# Reading a minibinder interface on VapC, side chain by side chain

Let us begin with a tyrosine. It sat in a loop of our target, the tRNA(fMet)-specific endonuclease VapC, where it joined a valine, a leucine and an isoleucine in a small hydrophobic patch. The helical surface alongside was much more polar, carrying a pair of arginines and several acidic side chains.

Here was the target sequence: MNKIKIYLDTSVISYLDQQDAPERMKETQEIWELFKEGKYEVYISDVVVYEINQCSREKRETLLDYLDQIEYNIIETDEGTVELAEKFIDFGFLKRKSYDDCRHIAAAILAGCDFIISWNFKHIVNVKTIRGIKAITTYEGYKDLMIYPPSALLEEEEEDYGSDDKRT

And here was the starting minibinder, 77 residues long: LSRLQRIQIALRRTINELDAEAEEIKKEIKKLKDSDEDNEEEIKKLNRRDTKVYFSIFYTFRALLAAKAAYAAEQAN

Folding the sequences together gives this model.
Amino acid sequence: MNKIKIYLDTSVISYLDQQDAPERMKETQEIWELFKEGKYEVYISDVVVYEINQCSREKRETLLDYLDQIEYNIIETDEGTVELAEKFIDFGFLKRKSYDDCRHIAAAILAGCDFIISWNFKHIVNVKTIRGIKAITTYEGYKDLMIYPPSALLEEEEEDYGSDDKRT
Amino acid sequence: LSRLQRIQIALRRTINELDAEAEEIKKEIKKLKDSDEDNEEEIKKLNRRDTKVYFSIFYTFRALLAAKAAYAAEQAN
Repeated sequence: MNKIKIYLDTSVISYLDQQDAPERMKETQEIWELFKEGKYEVYISDVVVYEINQCSREKRETLLDYLDQIEYNIIETDEGTVELAEKFIDFGFLKRKSYDDCRHIAAAILAGCDFIISWNFKHIVNVKTIRGIKAITTYEGYKDLMIYPPSALLEEEEEDYGSDDKRT
Repeated sequence: LSRLQRIQIALRRTINELDAEAEEIKKEIKKLKDSDEDNEEEIKKLNRRDTKVYFSIFYTFRALLAAKAAYAAEQAN
């Protein structure tokens, strides 16, 4: 059985030491342990590498330290990624100012990821984006991409542990 | 100093040089954008060079972490 392919945007890595959001930080640290165990096939892209490089030197090194704790694959974006990202903007559910968010989602789709995991509720993990992405993947014939916050991976694990007696 | 420690120092030096190069590229791009001239082609060349620099930083830092891990493993034995 193939592992679930999970794309992470930069927000997930950043929340590993986000002191201003301790509950999200804790949840992120818990999913990081799942990634260390090799439960999922983890993906990032050169958009993530770009965003890490826009950080201060100290923050960049912190984020790279976190990445080194897990095994991951790097998706190389190309002109096809740009074209698909532009379709999200043309369709109207994401705006030009969110172009990097569009590239994250496009990279995940084109690489055949099962999930994109993100803390970006404003632009990624919201009903408008989820519906728009579903329309595009259906119309263009791409594999479905599920869009979830990190906490959804933890609820999946809890449901597995207690699912044997839940009926109604 | 051990060989792995010398490697770590060399890799850190390389990262510092790459950071300096990235800063110079940033300054040149700003200078071209502030100019009244049409510099779009030169800015594209600088952006491609900037991309190569930040990927070089990324992979050099991964090598640094590998050298640190190898050194720590030797100290544990």

Every structure and outcome here was computed, so each verdict on binding was a prediction of interface quality that no experiment had checked.

The binder presented two helices. On the first, R12, N16 and D19 made polar contacts with the target's R57, R60 and E61. On the second, Y54, F55, I57, F58, F61 and L65 formed a largely hydrophobic face. Each step made one or more substitutions in the best design so far, and these were carried forward only if the prediction improved.

## The aromatic face and its charged border

The first step changed R to E at position 12 and Y to M at position 54. The arginine had formed a salt bridge with target E61 while lying near the like charge of R57, and the tyrosine had rested against target V49, Y50 and N53. Predicted binding was essentially unchanged, and neither substitution was kept. E12 only grazed target R57, while M54 lay against target D46, V49 and Y50 and made a backbone hydrogen bond with N53. Both substitutions may have been harmless, or their effects may have cancelled.

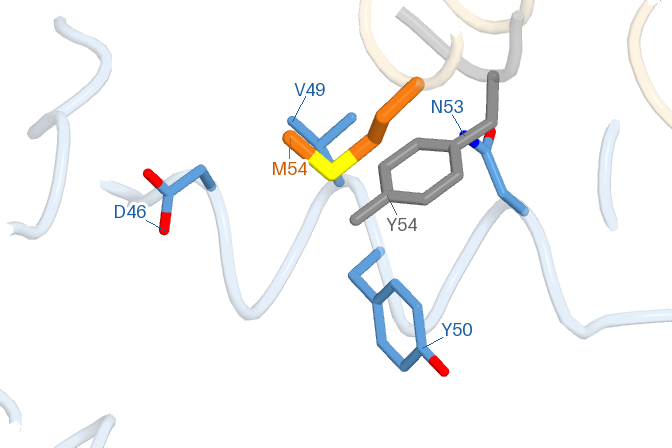
Y to M at position 54, with the old side chain in gray, the new one in orange, and target D46, V49, Y50 and N53 in blue. Only one of the repeated predictions is pictured each time, with dashes for its possible hydrogen bonds; the text counts only contacts that most of the models share.

Next came D to Q at position 19 together with F to Y at position 61. The aspartate had formed salt bridges with target R57 and R60, and the phenylalanine had leaned on target E61 and L64. Computed binding went down sharply. The model could no longer place the binder reliably, leaving no new contacts to read. Removing the charge that paired with both arginines was a plausible cause, but this step could not separate the two substitutions.

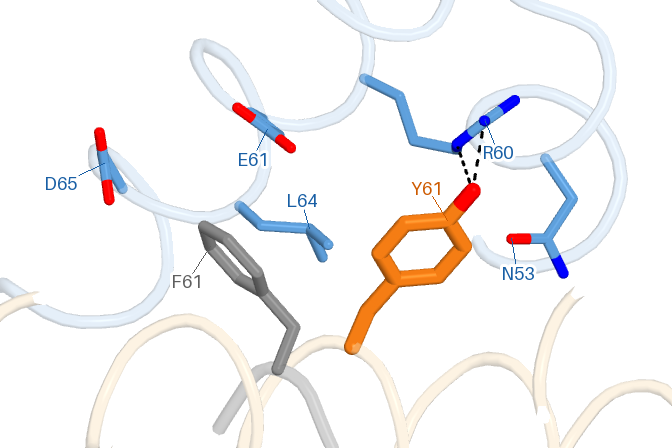
F to Y at position 61, near target N53, R60, E61, L64 and D65.

What about F to K at position 61, alone? This exchanged the ring lying on target E61 and L64 for a flexible, positive side chain. The variant was far less likely to bind, by the model, and had no dependable placement. Despite the acidic target residues nearby, a lysine probably could not replace the broad nonpolar surface of a ring.

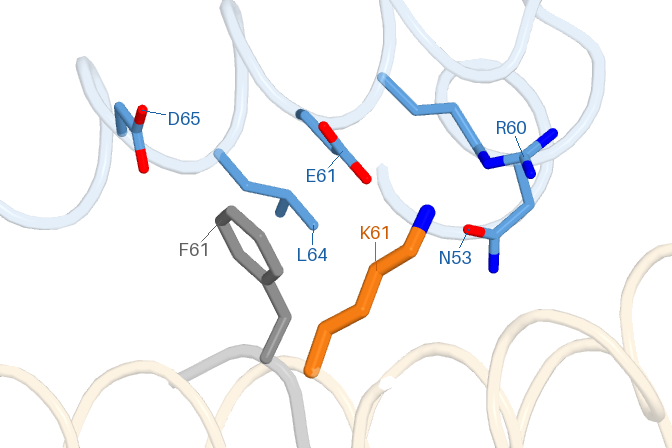
F to K at position 61, near target N53, R60, E61, L64 and D65.

The following step changed F to T at position 58, where the ring had touched the hydrophobic patch of target V49, L64, Y72 and I74. This was predicted to be strongly deleterious. No trustworthy complex emerged, and I suspect the short, branched threonine left too much of the patch unfilled.

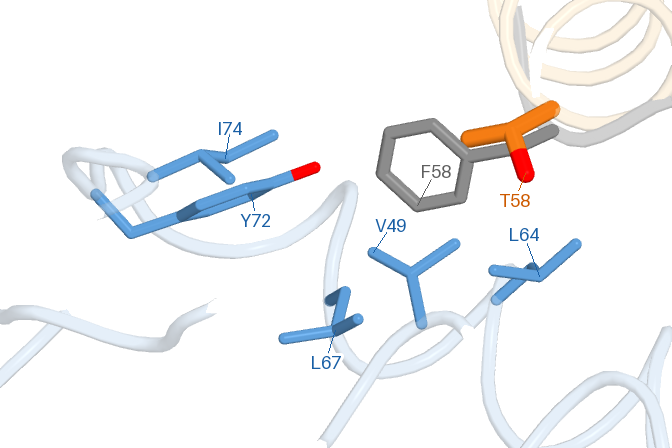
F to T at position 58, with the variant overlaid on the earlier pose beside target V49, L64, L67, Y72 and I74.

Then came Y to F at position 54, which removed just the hydroxyl from the ring that met target V49, Y50 and N53. Predicted binding was greatly reduced. Of those partners, the phenylalanine retained only Y50. The hydroxyl may have helped seat the ring in partly polar surroundings, although the starting model showed no hydrogen bond to explain so large a loss.

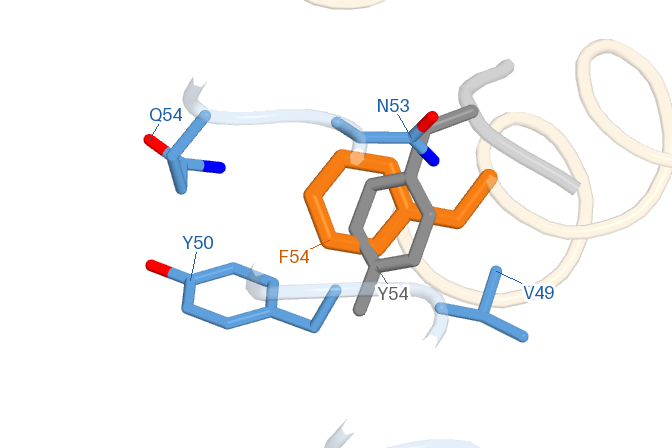
Y to F at position 54, with target V49, Y50, N53 and Q54.

Another step paired R to E at position 12 with F to V at position 55. The arginine had bridged to target E61, and the phenylalanine had covered target D46 and V49. Computed binding went down. E12 gained a salt bridge with target R57, and a few contacts appeared elsewhere, but V55 scarcely reached the ring's former partners. Lost packing may have outweighed the gains, though the valine was never tested alone.

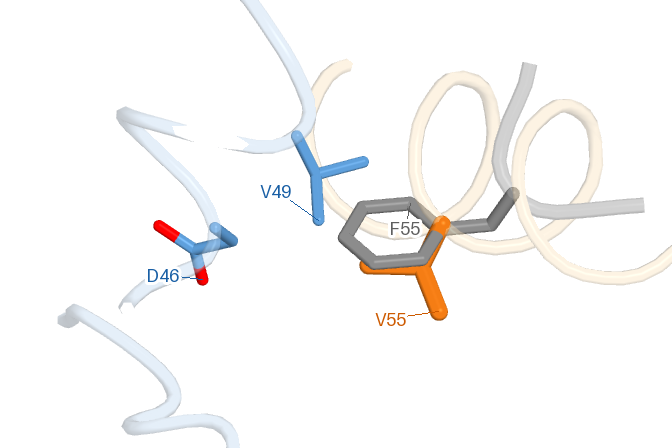
F to V at position 55, facing target D46 and V49.

With R to Y at position 12, an uncharged ring replaced the arginine between target R57 and E61. The substitution was predicted to be deleterious. Y12 found no lasting contact with the target, so relieving the repulsion from R57 apparently did not repay the lost salt bridge. The starting sequence remained the best design so far.

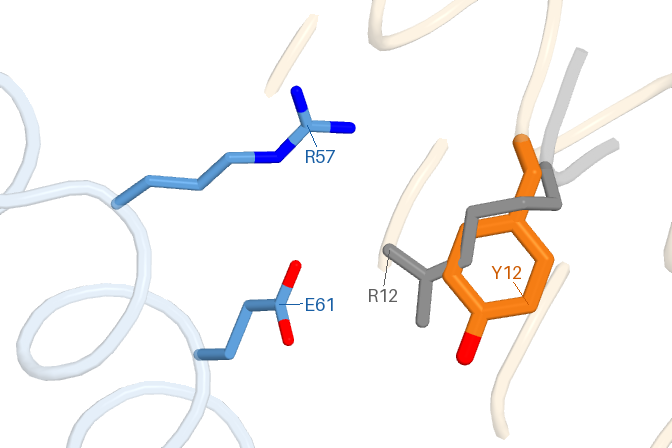
R to Y at position 12, beside target R57 and E61.

## The hydrophobic patch and its polar neighbours

The next step changed F to H at position 58, offering a smaller, polar ring where phenylalanine had met target V49, L64, Y72 and I74. Predicted binding was improved, and this became the best design so far. H58 stayed against target V49 and L64 and added a hydrogen bond to Y72, the loop tyrosine we began with. Meanwhile, binder F55 traded target V49 for I74, and binder Y54 gained a hydrogen bond to target Q54. Histidine probably suited the spot because it kept a flat ring while giving the tyrosine a polar partner.

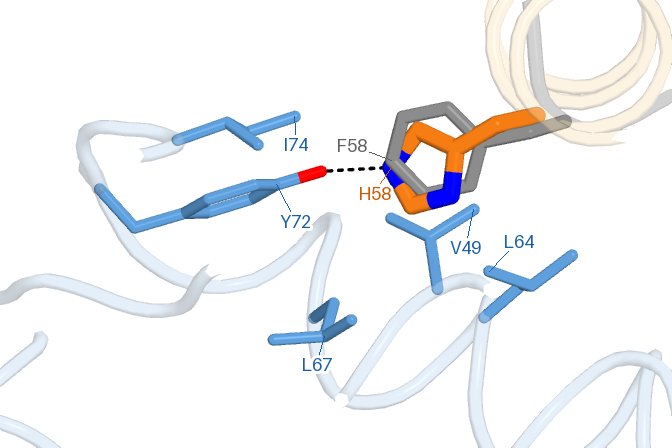
F to H at position 58, among target V49, L64, L67, Y72 and I74.

With H58 carried forward, we came to Y to V at position 54. Here the tyrosine had touched target Y50 and N53 and hydrogen-bonded to Q54. By the model, the variant was less likely to bind. Valine contacted target V49, Y50 and N53, but the bond to Q54 disappeared, as did the one from binder N16 to target R57. A new hydrogen bond from binder D50 to target Y50 seemingly fell short of compensating.

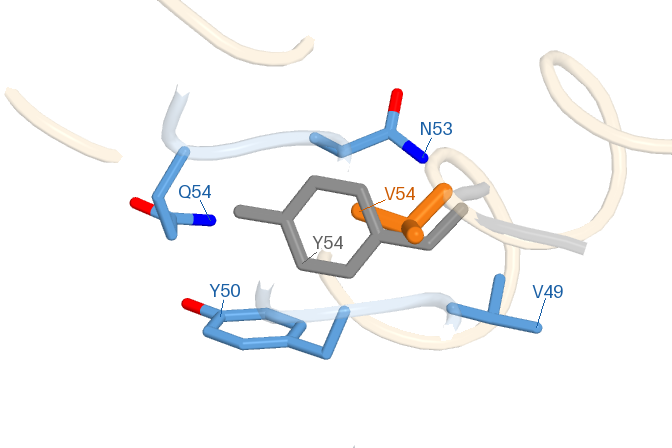
Y to V at position 54, with target V49, Y50, N53 and Q54.

## Around the target's arginine pair

Binder I57, on the second helix, had rested against target R60. When a step changed I to W at position 57, computed binding went down steeply. The model settled on no reliable arrangement, perhaps because the bulky indole could not fit between the helices of binder and target.

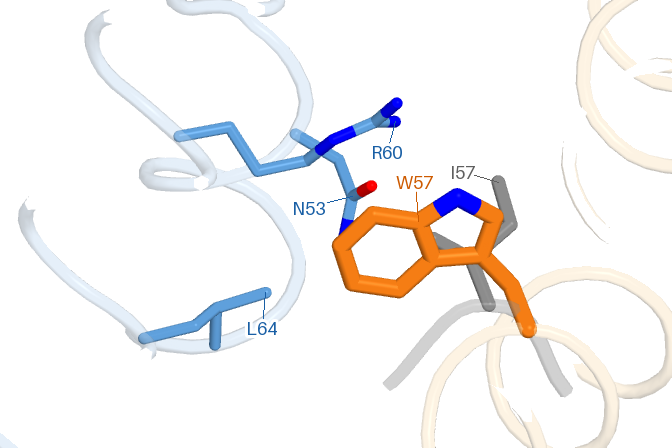
I to W at position 57, with the variant overlaid on the earlier pose near target N53, R60 and L64.

Over on the first helix, I to L at position 15 rearranged a side chain that had only brushed target R60. This was predicted to be highly deleterious. The leucine brushed target R57 instead, and such faint contacts did not explain the result.

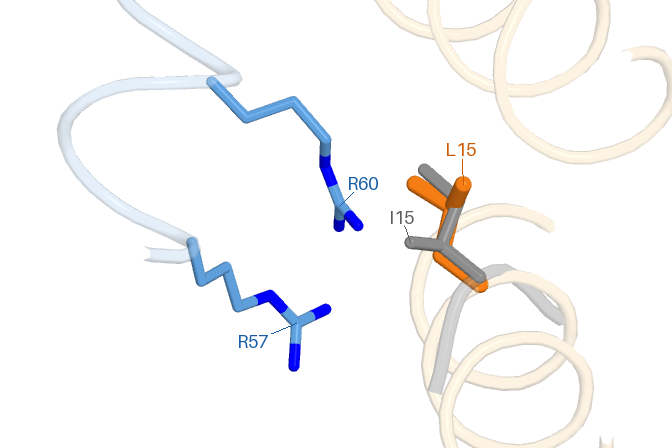
I to L at position 15, beside target R57 and R60.

Then I to G at position 57 removed the side chain that lay on target R60. Predicted binding was severely reduced, and the binder's position became uncertain. Glycine offers almost no packing surface and tends to loosen helices, so either effect could have contributed. Taken with the tryptophan, this suggested a need for intermediate size.

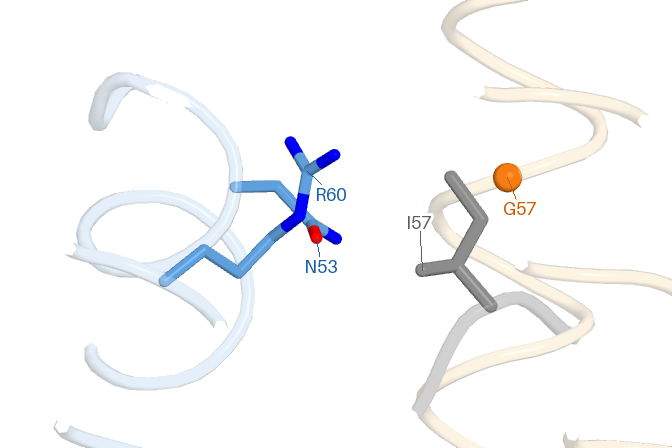
I to G at position 57, near target N53 and R60.

Roughly a turn away, Y to L at position 54 replaced the ring that met target Y50 and N53 and bonded to Q54. The model judged this variant much less likely to bind. Leucine touched target D46, V49, Y50 and N53, yet the hydrogen bond was gone and binder I57 lost target R60. Touching more residues evidently did not ensure a better fit, though the contacts left unclear why leucine fared worse than valine.

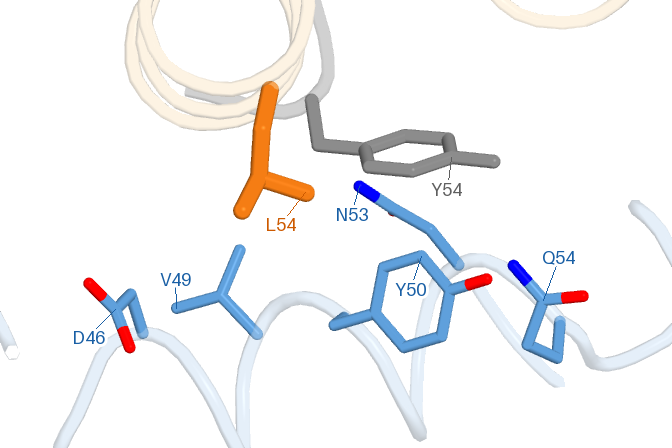
Y to L at position 54, with target D46, V49, Y50, N53 and Q54.

The next substitution, I to E at position 15, put a negative charge where isoleucine had skimmed target R60. Computed binding went down. E15 lay along target R57 and formed a salt bridge with R60, but it also approached the negative E61, while binder R12 again sat near target R57. Those repulsions may have cost more than the salt bridge returned.

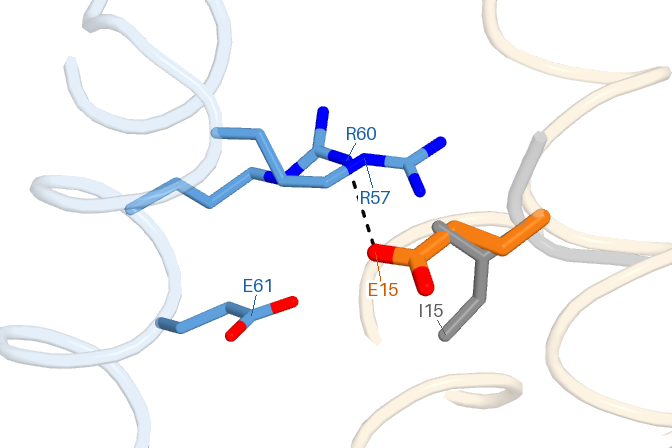
I to E at position 15, with target R57, R60 and E61.

## Along the binder's second helix

A further step changed H to V at position 58, where histidine had touched target V49 and L64 and hydrogen-bonded to Y72. Predicted binding was reduced by a wide margin. The binder adopted a different pose, with V58 against target D46 and Y50. Like the earlier threonine, valine was probably too short to anchor the helix on the patch that both rings had reached.

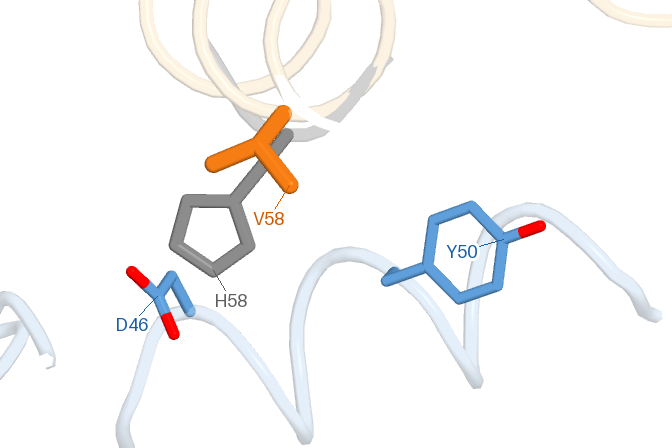
H to V at position 58, with the old binder overlaid on the new pose beside target D46 and Y50.

Then F to Y at position 61 was tried alone, adding a hydroxyl to the ring on target E61 and L64. It was predicted to be beneficial and joined H58 in the best design so far. Y61 preserved both contacts and reached target D65 with packing and a hydrogen bond, while binder L65 gave up that aspartate. The likely advantage was a polar bond added without sacrificing the ring. In hindsight, this cast suspicion on the glutamine at position 19 in the earlier pair, although that design had also lacked H58.

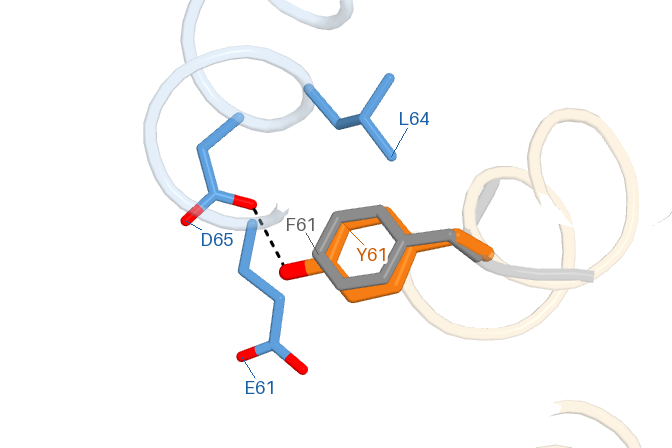
F to Y at position 61, with target E61, L64 and D65.

The next step combined D to L at position 50 with F to M at position 55. The aspartate had held no consistent target contact, while the phenylalanine had lain against target D46, I74 and E76. Computed binding went up, and both substitutions were kept. L50 settled against target Y50, and M55 against target D46, V49 and I74. Binder N47 also gained a hydrogen bond to target Y50, and binder T51 reached target D46, although binder R12, I57 and H58 each lost a contact. Better coverage of the target's tyrosine and the flexibility of methionine were both plausible reasons, but neither was isolated.

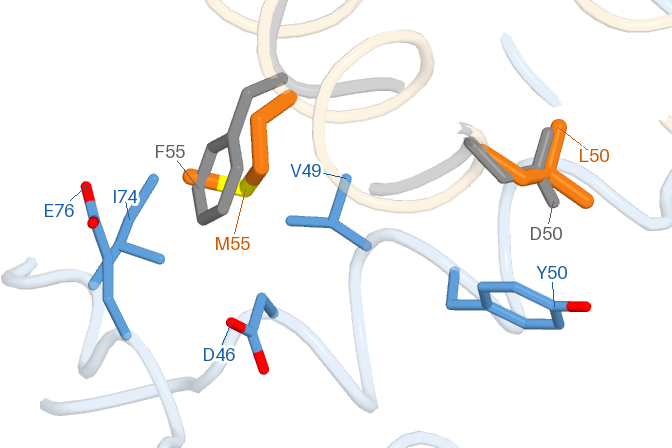
F to M at position 55 and D to L at position 50, with target D46, V49, Y50, I74 and E76.

Another step made R to E at position 6, on the first helix, and S to A at position 56, on the second. Neither original residue had engaged the target persistently. The pair was predicted to be neutral and was not retained. The new side chains likewise found no steady partner, which probably explained the indifference.

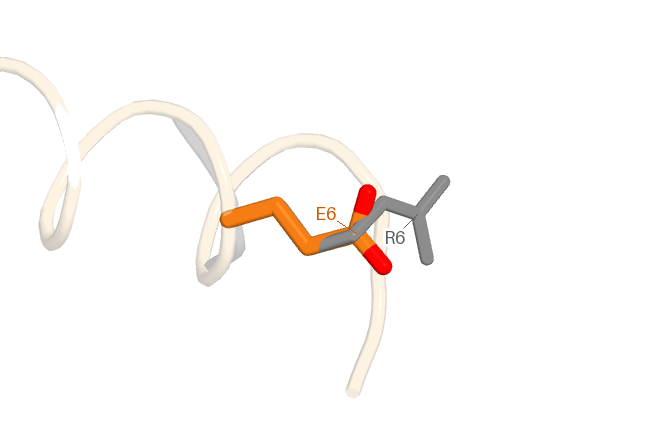
R to E at position 6, with no target residue close enough to be drawn.

## The interface as a whole

The best design overall carried L50, M55, H58 and Y61, and by the model it was far more likely to bind than the start.

Its sequence was: LSRLQRIQIALRRTINELDAEAEEIKKEIKKLKDSDEDNEEEIKKLNRRLTKVYMSIHYTYRALLAAKAAYAAEQAN

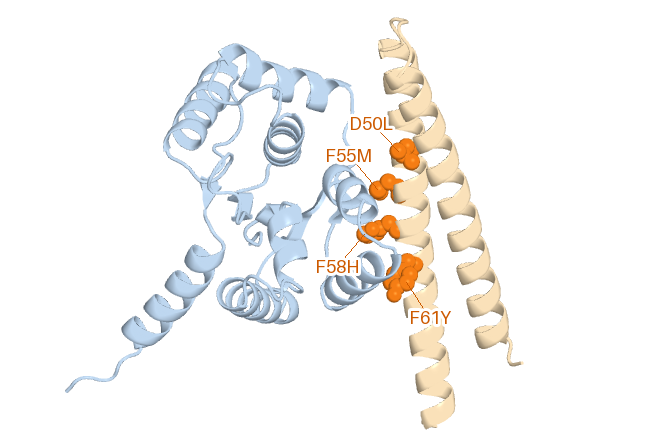
The whole final complex, with the target in pale blue, the binder in pale orange, and side chains that differ from the start as orange spheres.

So what did VapC want from a binder? The predictions favored rings that could both pack and hydrogen-bond: binder Y54 paired with target Q54, binder H58 with target Y72, and binder Y61 with target D65. Beside these, they favored the combination of leucine at position 50, over target Y50, and methionine at position 55, over target D46, V49 and I74. On the first helix, the confidently modelled final interface retained N16 against target R57 and the negative D19 against target R57 and R60.

The predictions argued against short, branched residues at binder position 58, lysine at 61, and phenylalanine, valine or leucine at 54. They also preferred arginine to tyrosine at position 12, and isoleucine to the alternatives tried at 15 and 57, even though those isoleucines touched little of the target. Where a charge was added, a new salt bridge was not enough to raise computed binding, so the thought I leave you with is to judge each polar contact together with the packing and charges around it.